# Minibinder mutations against an alphaproteobacterial DNA polymerase

The target is a DNA-directed DNA polymerase from Alphaproteobacteria, possibly a single domain of it. Its binding site is mostly helical, with a nonpolar patch bordered by charged side chains.

Target sequence: MSELLEQMARLRRPKLLIRAARFGQSDYNRRRDLKRLLAQSELPPPASALRTLLEIEAALEEARLNGTAAYSFLRHIEVLIAVMAEARLLAPCPNPPAANAT

Starting minibinder, 93 residues: SPEEELRELKEEGKAKAAYMMVRARRALREGGRASARRAMRGYRRIFRLMRRVRSPRQARRIFRALKRGTDLEELLEMLGMTLDELVEAVLEQ

Structure prediction before any mutation:
């Protein structure tokens, strides 16, 4: 649990991604969003969800840096919204992903 | 400083617009273009207005409008862009 939260807290991403994900926090809905993001029929517990979401997020970041044509900026925001939201279900005040220093 | 304030307000506006695009894509995926318009009707032209900002006072006024809502259809029309084009433009940043 704390290892996942620490992994999340170490993430650095472009300011636009981080800030867009913050705007999405109040609109996040586990039933609506998480099943589609994880391609699962059942809702996993928050720790399990966060682990899988962090794997998906890492793949998206790699695709972004490599300039892959299949990269989806909007999907990256959706995943970051879920990462932050699921982390809050694990701990009241986690350290969320932060913007790159610029 | 007023210049730093303006930059931050513009960045917040871009971030809000990017999130509104996420909502629009979700609505489009679930119910088509008409459903996307209905879902976003209460919002204003966030991204386009922020690009027009010339002063900190104007930026604060626009930012407050963005917090109230954005009409995605109006945003796309004002930008002269399709949803796909707007997504691509955001990816260049």
């Amino acid at each position: 649990m704390s290892e996942l939260l620490e992994q999340m807290a170490r993430l650095r991403r472009p300011k636009l991604l981080i800030r867009a994900a913050r705007f999405g926090q109040s609109d996040y809905n586990r039933r609506r969003d998480l099943k589609r993001l994880l391609a699962q029929s059942e809702l996993p517990p928050p720790a399990s969800a966060l682990r899988t979401l962090l794997e998906i997020e890492a793949a998206l970041e790699e695709a972004r840096l490599n300039g892959t044509a299949a990269y989806s900026f909007l999907r990256h925001i959706e995943v970051l919204i879920a990462v932050m939201a699921e982390a809050r279900l694990l701990a009241p005040c986690p350290n969320p992903p932060a913007a790159n220093a610029t | 400083s007023p210049e730093e304030e303006l930059r931050e307000l513009k960045e917040e506006g871009k971030a809000k617009a990017a999130y509104m695009m996420v909502r629009a894509r979700r609505a489009l995926r679930e119910g088509g273009r008409a459903s996307a318009r209905r879902a976003m009707r209460g919002y204003r032209r966030i991204f386009r207005l922020m690009r027009r900002v010339r002063s900190p006072r104007q930026a604060r006024r626009i930012f407050r409008a963005l917090k109230r809502g954005t009409d995605l259809e109006e945003l796309l029309e004002m930008l002269g862009m399709t949803l796909d084009e707007l997504v691509e433009a955001v990816l260049e940043q």

All structures and binding effects described here are computed, and none has been measured.

The starting binder lays helix 1 across the site. Its Ala15, Lys16 and Tyr19 surround target Phe23, while its Met21, Val22 and Arg25 cover target Leu74. At one end, binder Glu8 and Glu12 form salt bridges with target Arg19. Toward the other, binder arginines pair with target Asp27 and Glu78. Each round mutates the current lead, which at first is this starting design.

## Round 1: Leu76 to Ala, Val87 to Ile

Mutating Leu76 to Ala and Val87 to Ile leaves predicted affinity about the same. These positions lie in binder helices 4 and 5, and neither holds a lasting contact with the target before or after, which may explain the tolerance. The starting design remains the current lead.

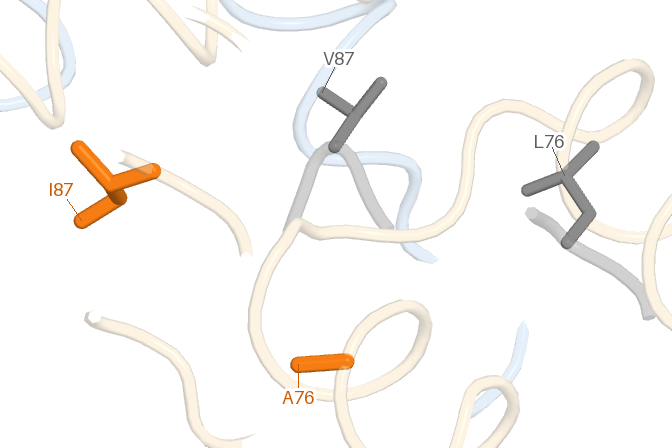
Leu76 to Ala and Val87 to Ile, with the old binder overlaid on the new pose, old side chains gray and new ones orange; target residues, blue in other close-ups, are too distant to appear. Here and below, any dashes link polar atoms that lie close in one sampled model; the discussion ignores those that don't recur across predictions.

## Round 2: Glu11 to Lys, Arg26 to Met

With Glu11 to Lys and Arg26 to Met, both in helix 1, the design is predicted to bind far worse. Binder Glu11 originally grazes target Lys15 and Arg19, and binder Arg26 bridges to target Asp27 while lying against target Arg32. The mutant cannot be placed reliably, so its contacts are unknown. A lysine beside positive target residues may be repelled, but that cannot be separated from the change at position 26. Neither mutation is kept.

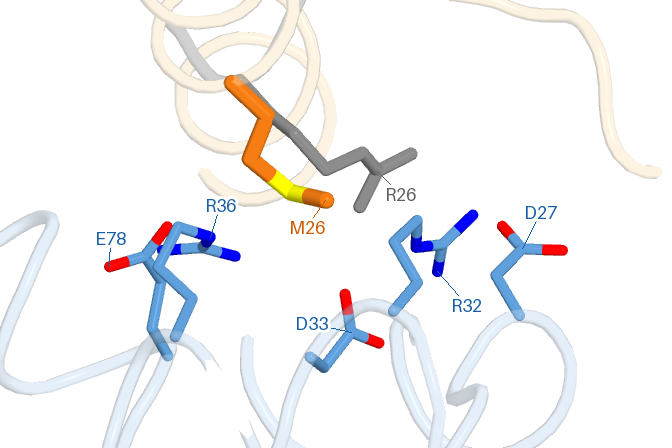
Binder Arg26 to Met, with target Asp27, Arg32, Asp33, Arg36 and Glu78.

## Round 3: Ala65 to Ile, Glu77 to Arg

Ala65 to Ile in helix 3 and Glu77 to Arg in helix 4 are together expected to help greatly. Neither position engages the target steadily in either design, but binder Phe47, in helix 2, now rests against target Leu16. The mutations may adjust how the binder's helices sit together, although the contacts do not show how or which one matters. Both are carried forward in the new current lead.

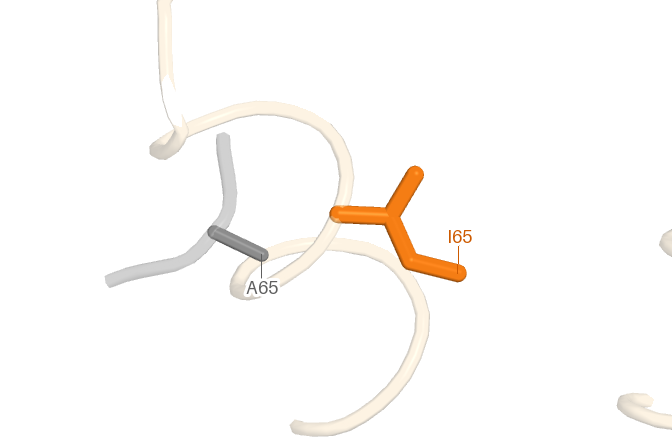
Binder Ala65 to Ile, with no target residue near enough to show.

## Round 4: Lys14 to Ala, Ala24 to Val

After Lys14 to Ala and Ala24 to Val in helix 1, predicted affinity is lower. Position 14 only brushes target Leu16 with either side chain, and position 24 stays off the interface. Binder Glu11 gains salt bridges to target Lys15 and Arg19, and binder Leu66 meets target Phe73, but binder Phe47 leaves target Leu16. Exposed salt bridges often add little because water competes for the charges, so they may not repay the lost packing. The pair is dropped.

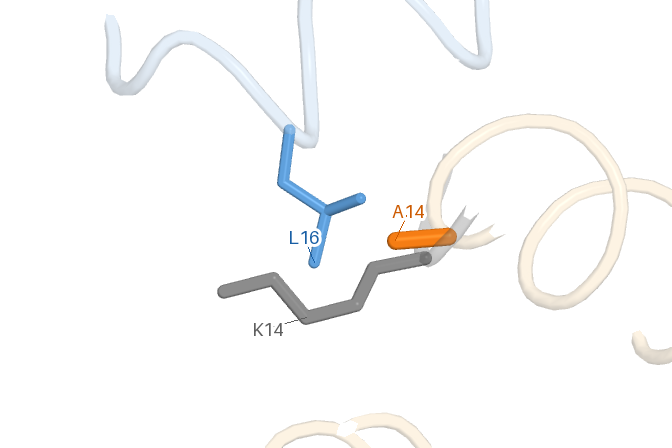
Binder Lys14 to Ala beside target Leu16.

## Round 5: Glu30 to Arg, Tyr43 to Phe

Combining Glu30 to Arg in helix 1 with Tyr43 to Phe in helix 2 is expected to hurt badly. Binder Glu30 has a marginal contact with target Arg32 that the arginine does not retain, and position 43 has no stable target contact in either form. Added positive charge near target Arg32 could be unfavorable, but the contacts explain little of so large an effect. The current lead stands.

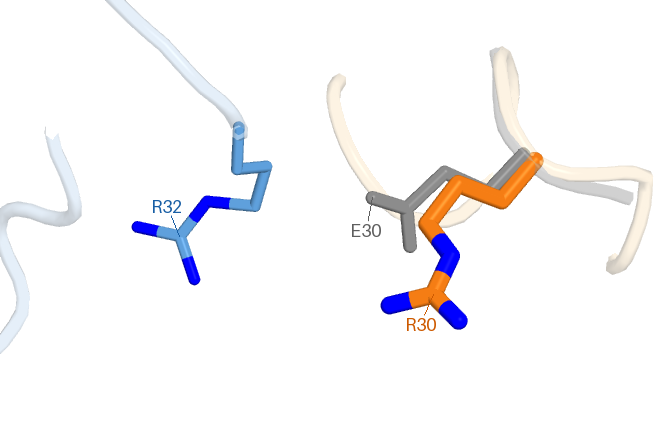
Binder Glu30 to Arg near target Arg32.

## Round 6: Ala15 to Trp, Lys16 to Phe

The helix 1 mutations Ala15 to Trp and Lys16 to Phe give much lower predicted affinity. In the current lead, Ala15 nestles among target Arg19, Ala20 and Phe23, and binder Lys16 lies along that same Phe23. No dependable binding geometry emerges for the mutant. A space that suits a methyl group probably cannot hold tryptophan's rings, though the phenylalanine may contribute too. Both are discarded.

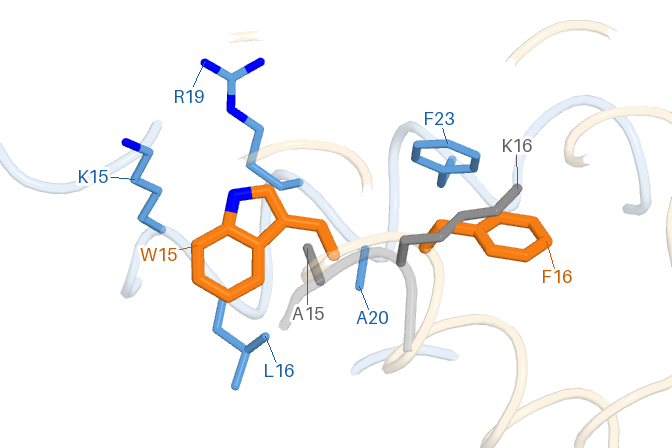
Binder Ala15 to Trp and Lys16 to Phe, with target Lys15, Leu16, Arg19, Ala20 and Phe23.

## Round 7: Arg26 to Trp, Met40 to Arg

A design carrying Arg26 to Trp and Met40 to Arg is predicted to bind worse. The tryptophan gives up the salt bridge to target Asp27 and instead lies against target Asp33, Arg36 and Glu78, hydrogen bonding to the last. Binder Val22 loses its contact with target Glu78, and binder Arg25 its hydrogen bond to target Ser72, so the ring may be displacing its neighbors. In helix 2, position 40 also loses a faint contact with target Leu74. The current lead is unchanged.

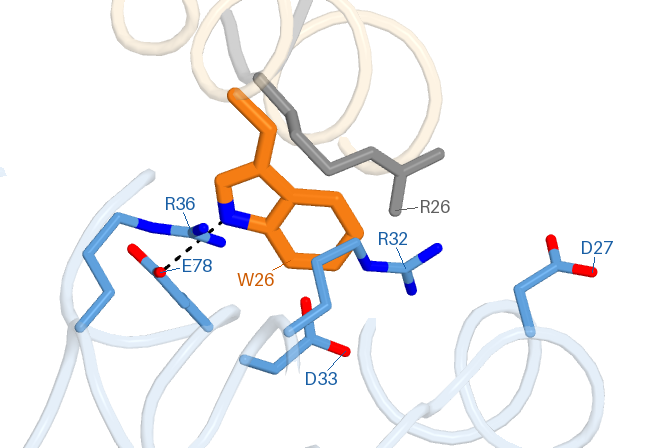
Binder Arg26 to Trp among target Asp27, Arg32, Asp33, Arg36 and Glu78.

## Round 8: Glu11 to Ser, Arg23 to Val

Glu11 to Ser and Arg23 to Val, both in helix 1, are expected to hurt substantially. The serine hydrogen bonds to target Arg19, which the glutamate leaned against, and the valine loses the arginine's light contact with target Asp27. Binder Ala15 also parts from target Ala20, and binder Phe47 from target Leu16. Each mutation removes a charge that complements the nearby target surface, which may loosen the fit. Neither is retained.

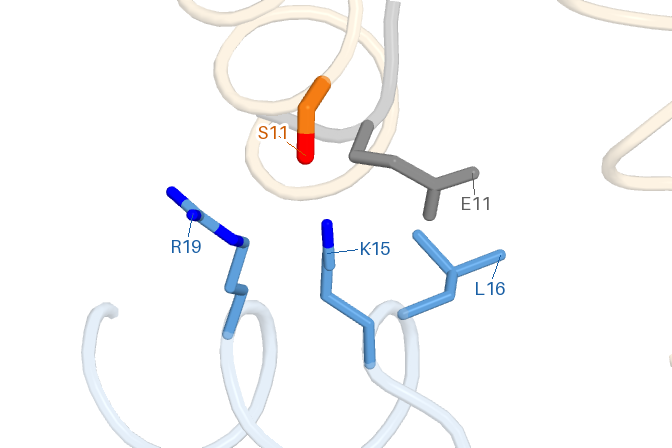
Binder Glu11 to Ser, with target Lys15, Leu16 and Arg19.

## Round 9: Arg25 to Phe, Arg29 to Gln

With Arg25 to Phe and Arg29 to Gln in helix 1, predicted affinity is far lower. The phenylalanine still covers target Leu74 but cannot reproduce the hydrogen bond to target Ser72, and the glutamine makes no lasting contact. Both positions lose their salt bridges to target Glu78. Binder Arg26 switches from target Asp27 to Glu78, apparently without making up the loss, and binder Phe47 leaves target Leu16. The mutations are set aside.

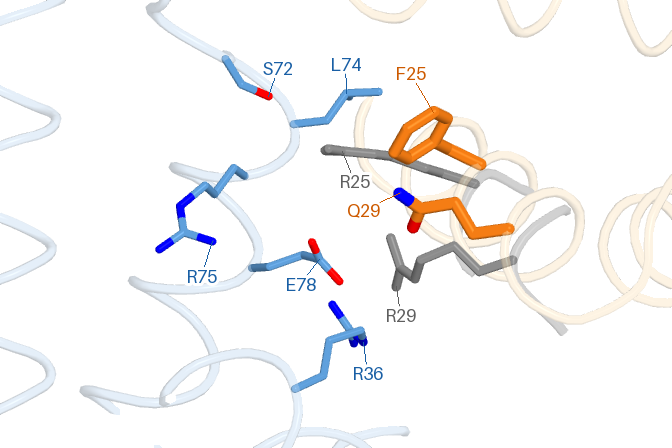
Binder Arg25 to Phe and Arg29 to Gln, with target Arg36, Ser72, Leu74, Arg75 and Glu78.

## Round 10: Ala15 to Leu, Val22 to Ile

Changing Ala15 to Leu and Val22 to Ile yields a design predicted to bind much worse. Binder Val22 normally fits against target Leu74, Ile77 and Glu78, and binder Ala15 against the target helix around Ala20. The mutant's placement is too uncertain to assign contacts. Both mutations keep nonpolar character while adding volume, which suggests crowding at one or both positions. The current lead stays.

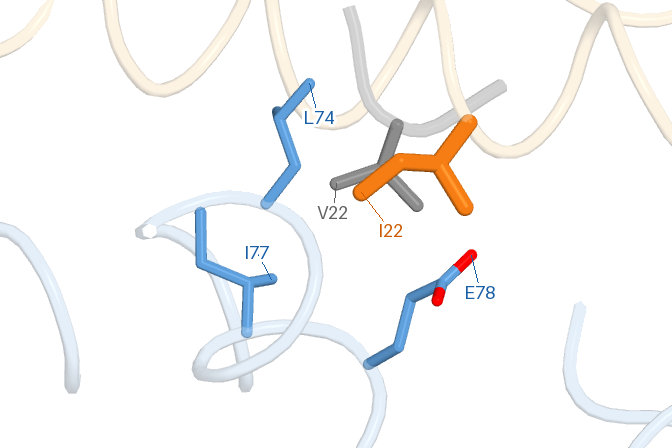
Binder Val22 to Ile, with target Leu74, Ile77 and Glu78.

## Round 11: Ala15 to Glu, Lys16 to Val

Ala15 to Glu together with Lys16 to Val is expected to hurt severely. Both original residues touch target Phe23, and the mutant has no trustworthy pose to compare. Glutamate could in principle pair with target Arg19, but here it probably pushes a charge into a tight, largely nonpolar space. Valine also favors helices less than lysine does. Neither is adopted.

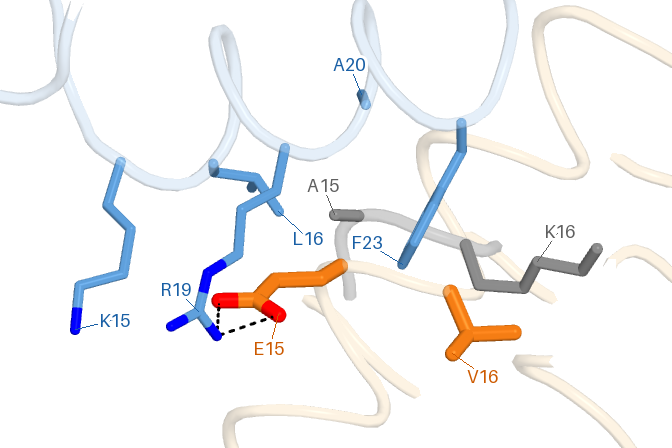
Binder Ala15 to Glu and Lys16 to Val, with target Lys15, Leu16, Arg19, Ala20 and Phe23.

## Round 12: Tyr19 to Leu, Arg29 to Tyr

Following Tyr19 to Leu and Arg29 to Tyr in helix 1, predicted affinity is much lower. The leucine still touches target Phe23 and Gly24, but loses target Ala20, Ile81 and the hydrogen bond to Asp27. The new tyrosine keeps contact with target Arg36 without the salt bridge to Glu78. Binder Glu12, Arg25 and Arg26 lose polar contacts too. The reach and hydroxyl of binder Tyr19 plausibly help seat the helix, though its effect is not isolated. The pair is dropped.

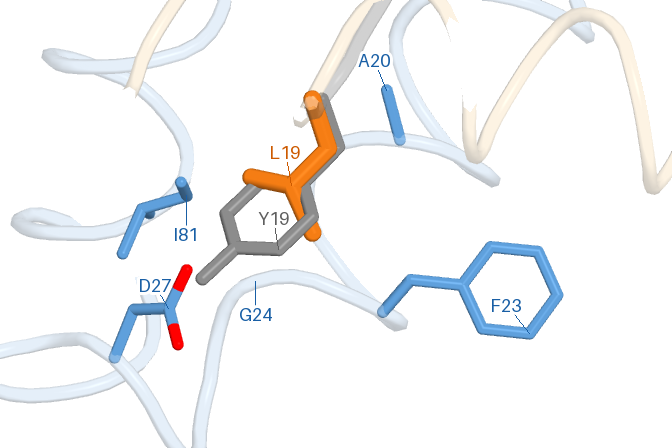
Binder Tyr19 to Leu, with target Ala20, Phe23, Gly24, Asp27 and Ile81.

## Round 13: Ala15 to Phe, Phe47 to Met

The variant with Ala15 to Phe and Phe47 to Met is predicted to bind far worse. It replaces both the methyl group facing target Ala20 and the ring resting on target Leu16, and its position on the target is unresolved. Crowding at position 15 would fit the tryptophan, leucine and glutamate results, though each also involves a second mutation. The current lead is retained.

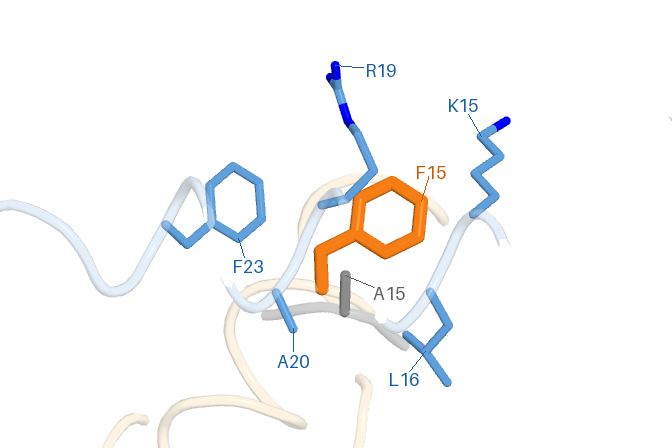
Binder Ala15 to Phe, with target Lys15, Leu16, Arg19, Ala20 and Phe23.

## Round 14: Arg26 to Glu, Arg29 to Glu

The charge reversals Arg26 to Glu and Arg29 to Glu leave predicted affinity essentially unchanged. The arginines pair with target Asp27 and Glu78 but sit close to the positive target Arg32 and Arg36. Binder Glu26 instead bridges to target Arg36 while sitting near the negative target Asp33 and Glu78, and binder Glu29 only skims that arginine. This mixed patch seems to offer either charge both attraction and repulsion. The reversals are not carried forward.

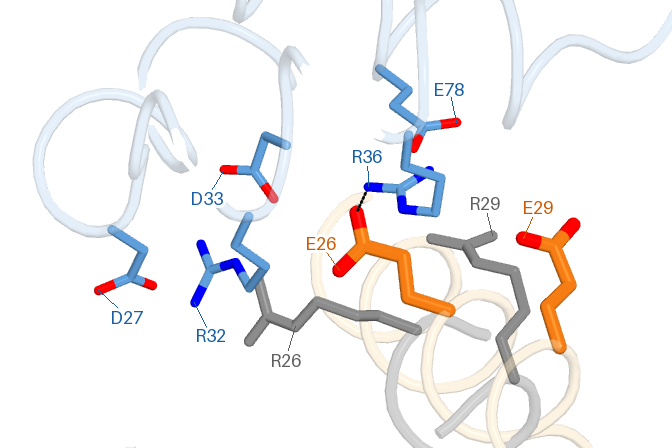
Binder Arg26 to Glu and Arg29 to Glu, with target Asp27, Arg32, Asp33, Arg36 and Glu78.

## Round 15: Glu12 to Leu, Gln58 to Leu

With Glu12 to Leu in helix 1 and Gln58 to Leu in helix 3, the design is predicted to bind better. Position 12 trades its salt bridge with target Arg19 for packing against that residue, whose hydrocarbon stem can suit a leucine. Position 58 stays off the interface, while binder Phe47 gains contact with target Phe73. Broader nonpolar contact may explain the gain, but neither mutation can be credited alone. Both enter the current lead.

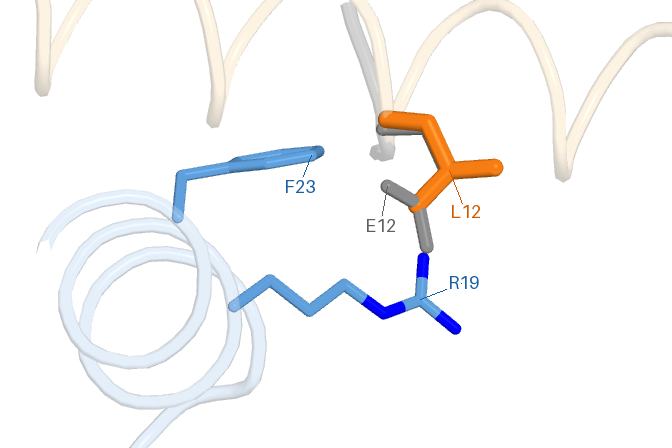
Binder Glu12 to Leu, with target Arg19 and Phe23.

## Round 16: Arg26 to Leu, Arg29 to His

Arg26 to Leu and Arg29 to His are together expected to make little difference. The leucine rests on target Arg36, and the histidine has no persistent partner. Their salt bridges disappear, as does the hydrogen bond from binder Arg25 to target Ser72, while binder Met40 settles against target Leu74. That packing and relief of repulsion at positions 26 and 29 may offset the losses. The current lead keeps its arginines.

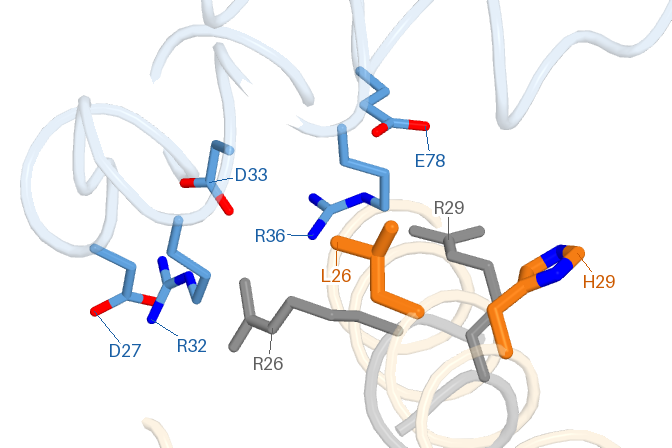
Binder Arg26 to Leu and Arg29 to His, with target Asp27, Arg32, Asp33, Arg36 and Glu78.

## Round 17: Met40 to Leu, Val53 to Leu

Mutating Met40 to Leu in helix 2 and Val53 to Leu in a loop makes predicted affinity far lower. Position 40 loses its slight touch on target Leu74, and position 53 has no steady target contact either way. Elsewhere, binder Phe47 separates from target Leu16 and Phe73, and binder Phe63 from target Phe23. Even these conservative changes may disturb the internal packing that positions the rings. Both are discarded.

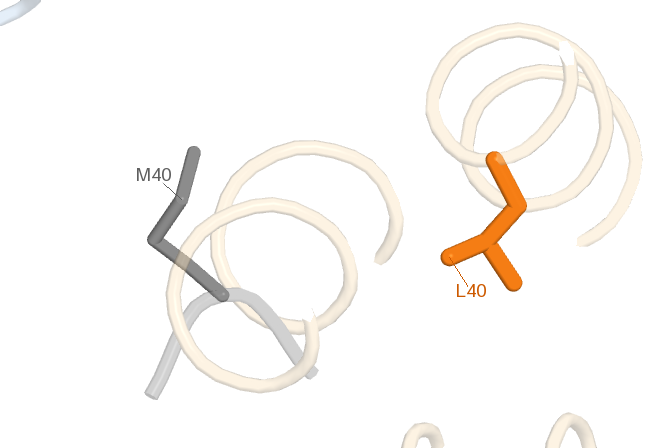
Met40 to Leu, with the old binder overlaid on the new pose and no target residue near enough to show.

## Round 18: Leu49 to Ala, Arg57 to His

Leu49 to Ala in helix 2 and Arg57 to His in helix 3 are expected to hurt greatly. Neither position holds a target contact before or after, yet binder Ala15 loses target Ala20, and binder Phe47 loses target Leu16 and Phe73. The effect is presumably indirect, perhaps a shift among the binder's helices. Neither mutation is kept.

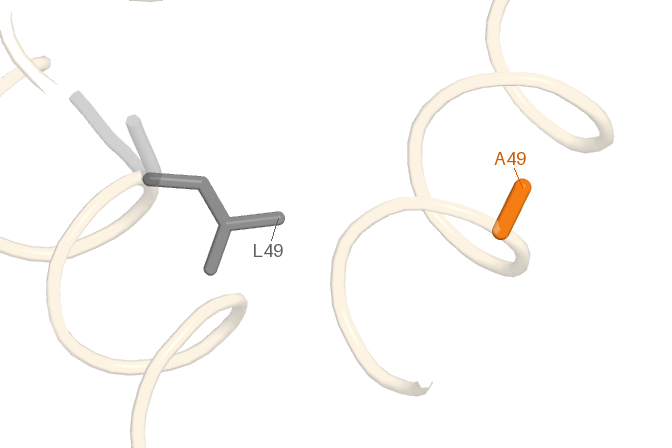
Leu49 to Ala, with the old binder overlaid on the new pose and no target residue within drawing range.

## The final design

The best design is the one from round 15, carrying Glu12 to Leu, Gln58 to Leu, Ala65 to Ile and Glu77 to Arg. It is predicted to bind far better than the start, and its interface is modelled with confidence.

Final sequence: SPEEELRELKELGKAKAAYMMVRARRALREGGRASARRAMRGYRRIFRLMRRVRSPRLARRIFRILKRGTDLEELLRMLGMTLDELVEAVLEQ

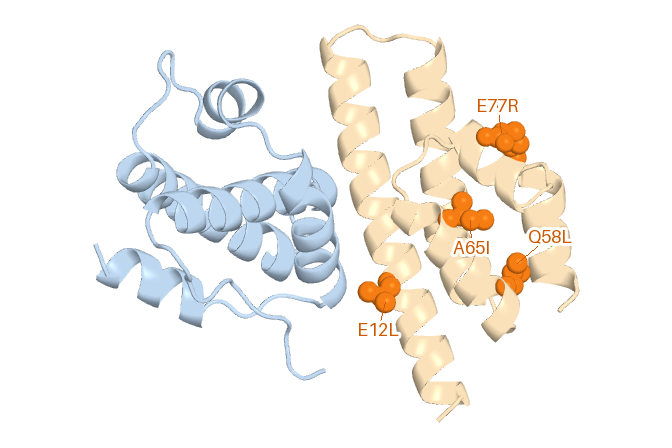
The whole final complex, with the target pale blue, the binder pale orange and side chains that differ from the start as orange spheres.

## What this target wants from a binder

The predictions favor a helix fitted closely over target Ala20, Phe23, Leu74 and Ile77. On the binder, that means a small Ala15, a compact Val22, and a Tyr19 that reaches target Ile81 and hydrogen bonds to target Asp27. Binder Arg25 combines packing on target Leu74 with polar bonds to target Ser72 and Glu78. Around target Arg19, the favored design has glutamates at binder positions 8 and 11 and leucine at 12. Because the mutations come in pairs, these individual preferences are inferences.

The predictions also favor aromatic support from neighboring helices, with binder Phe47 on target Leu16 and Phe73, and binder Phe63 on target Phe23. Binder Phe47 gains contact in both improvements, and every variant seen to lose its contact with target Leu16 is predicted to bind worse. Binder positions 26 and 29 look more permissive, accepting a glutamate pair or leucine with histidine.

The changes to avoid, by these predictions, are added bulk at binder positions 15 and 22, removal of the polar groups at 19 and 25, and loss of the negative charge at 11. Positions away from the interface also deserve care, since mutations there accompany both large gains and large losses in predicted affinity.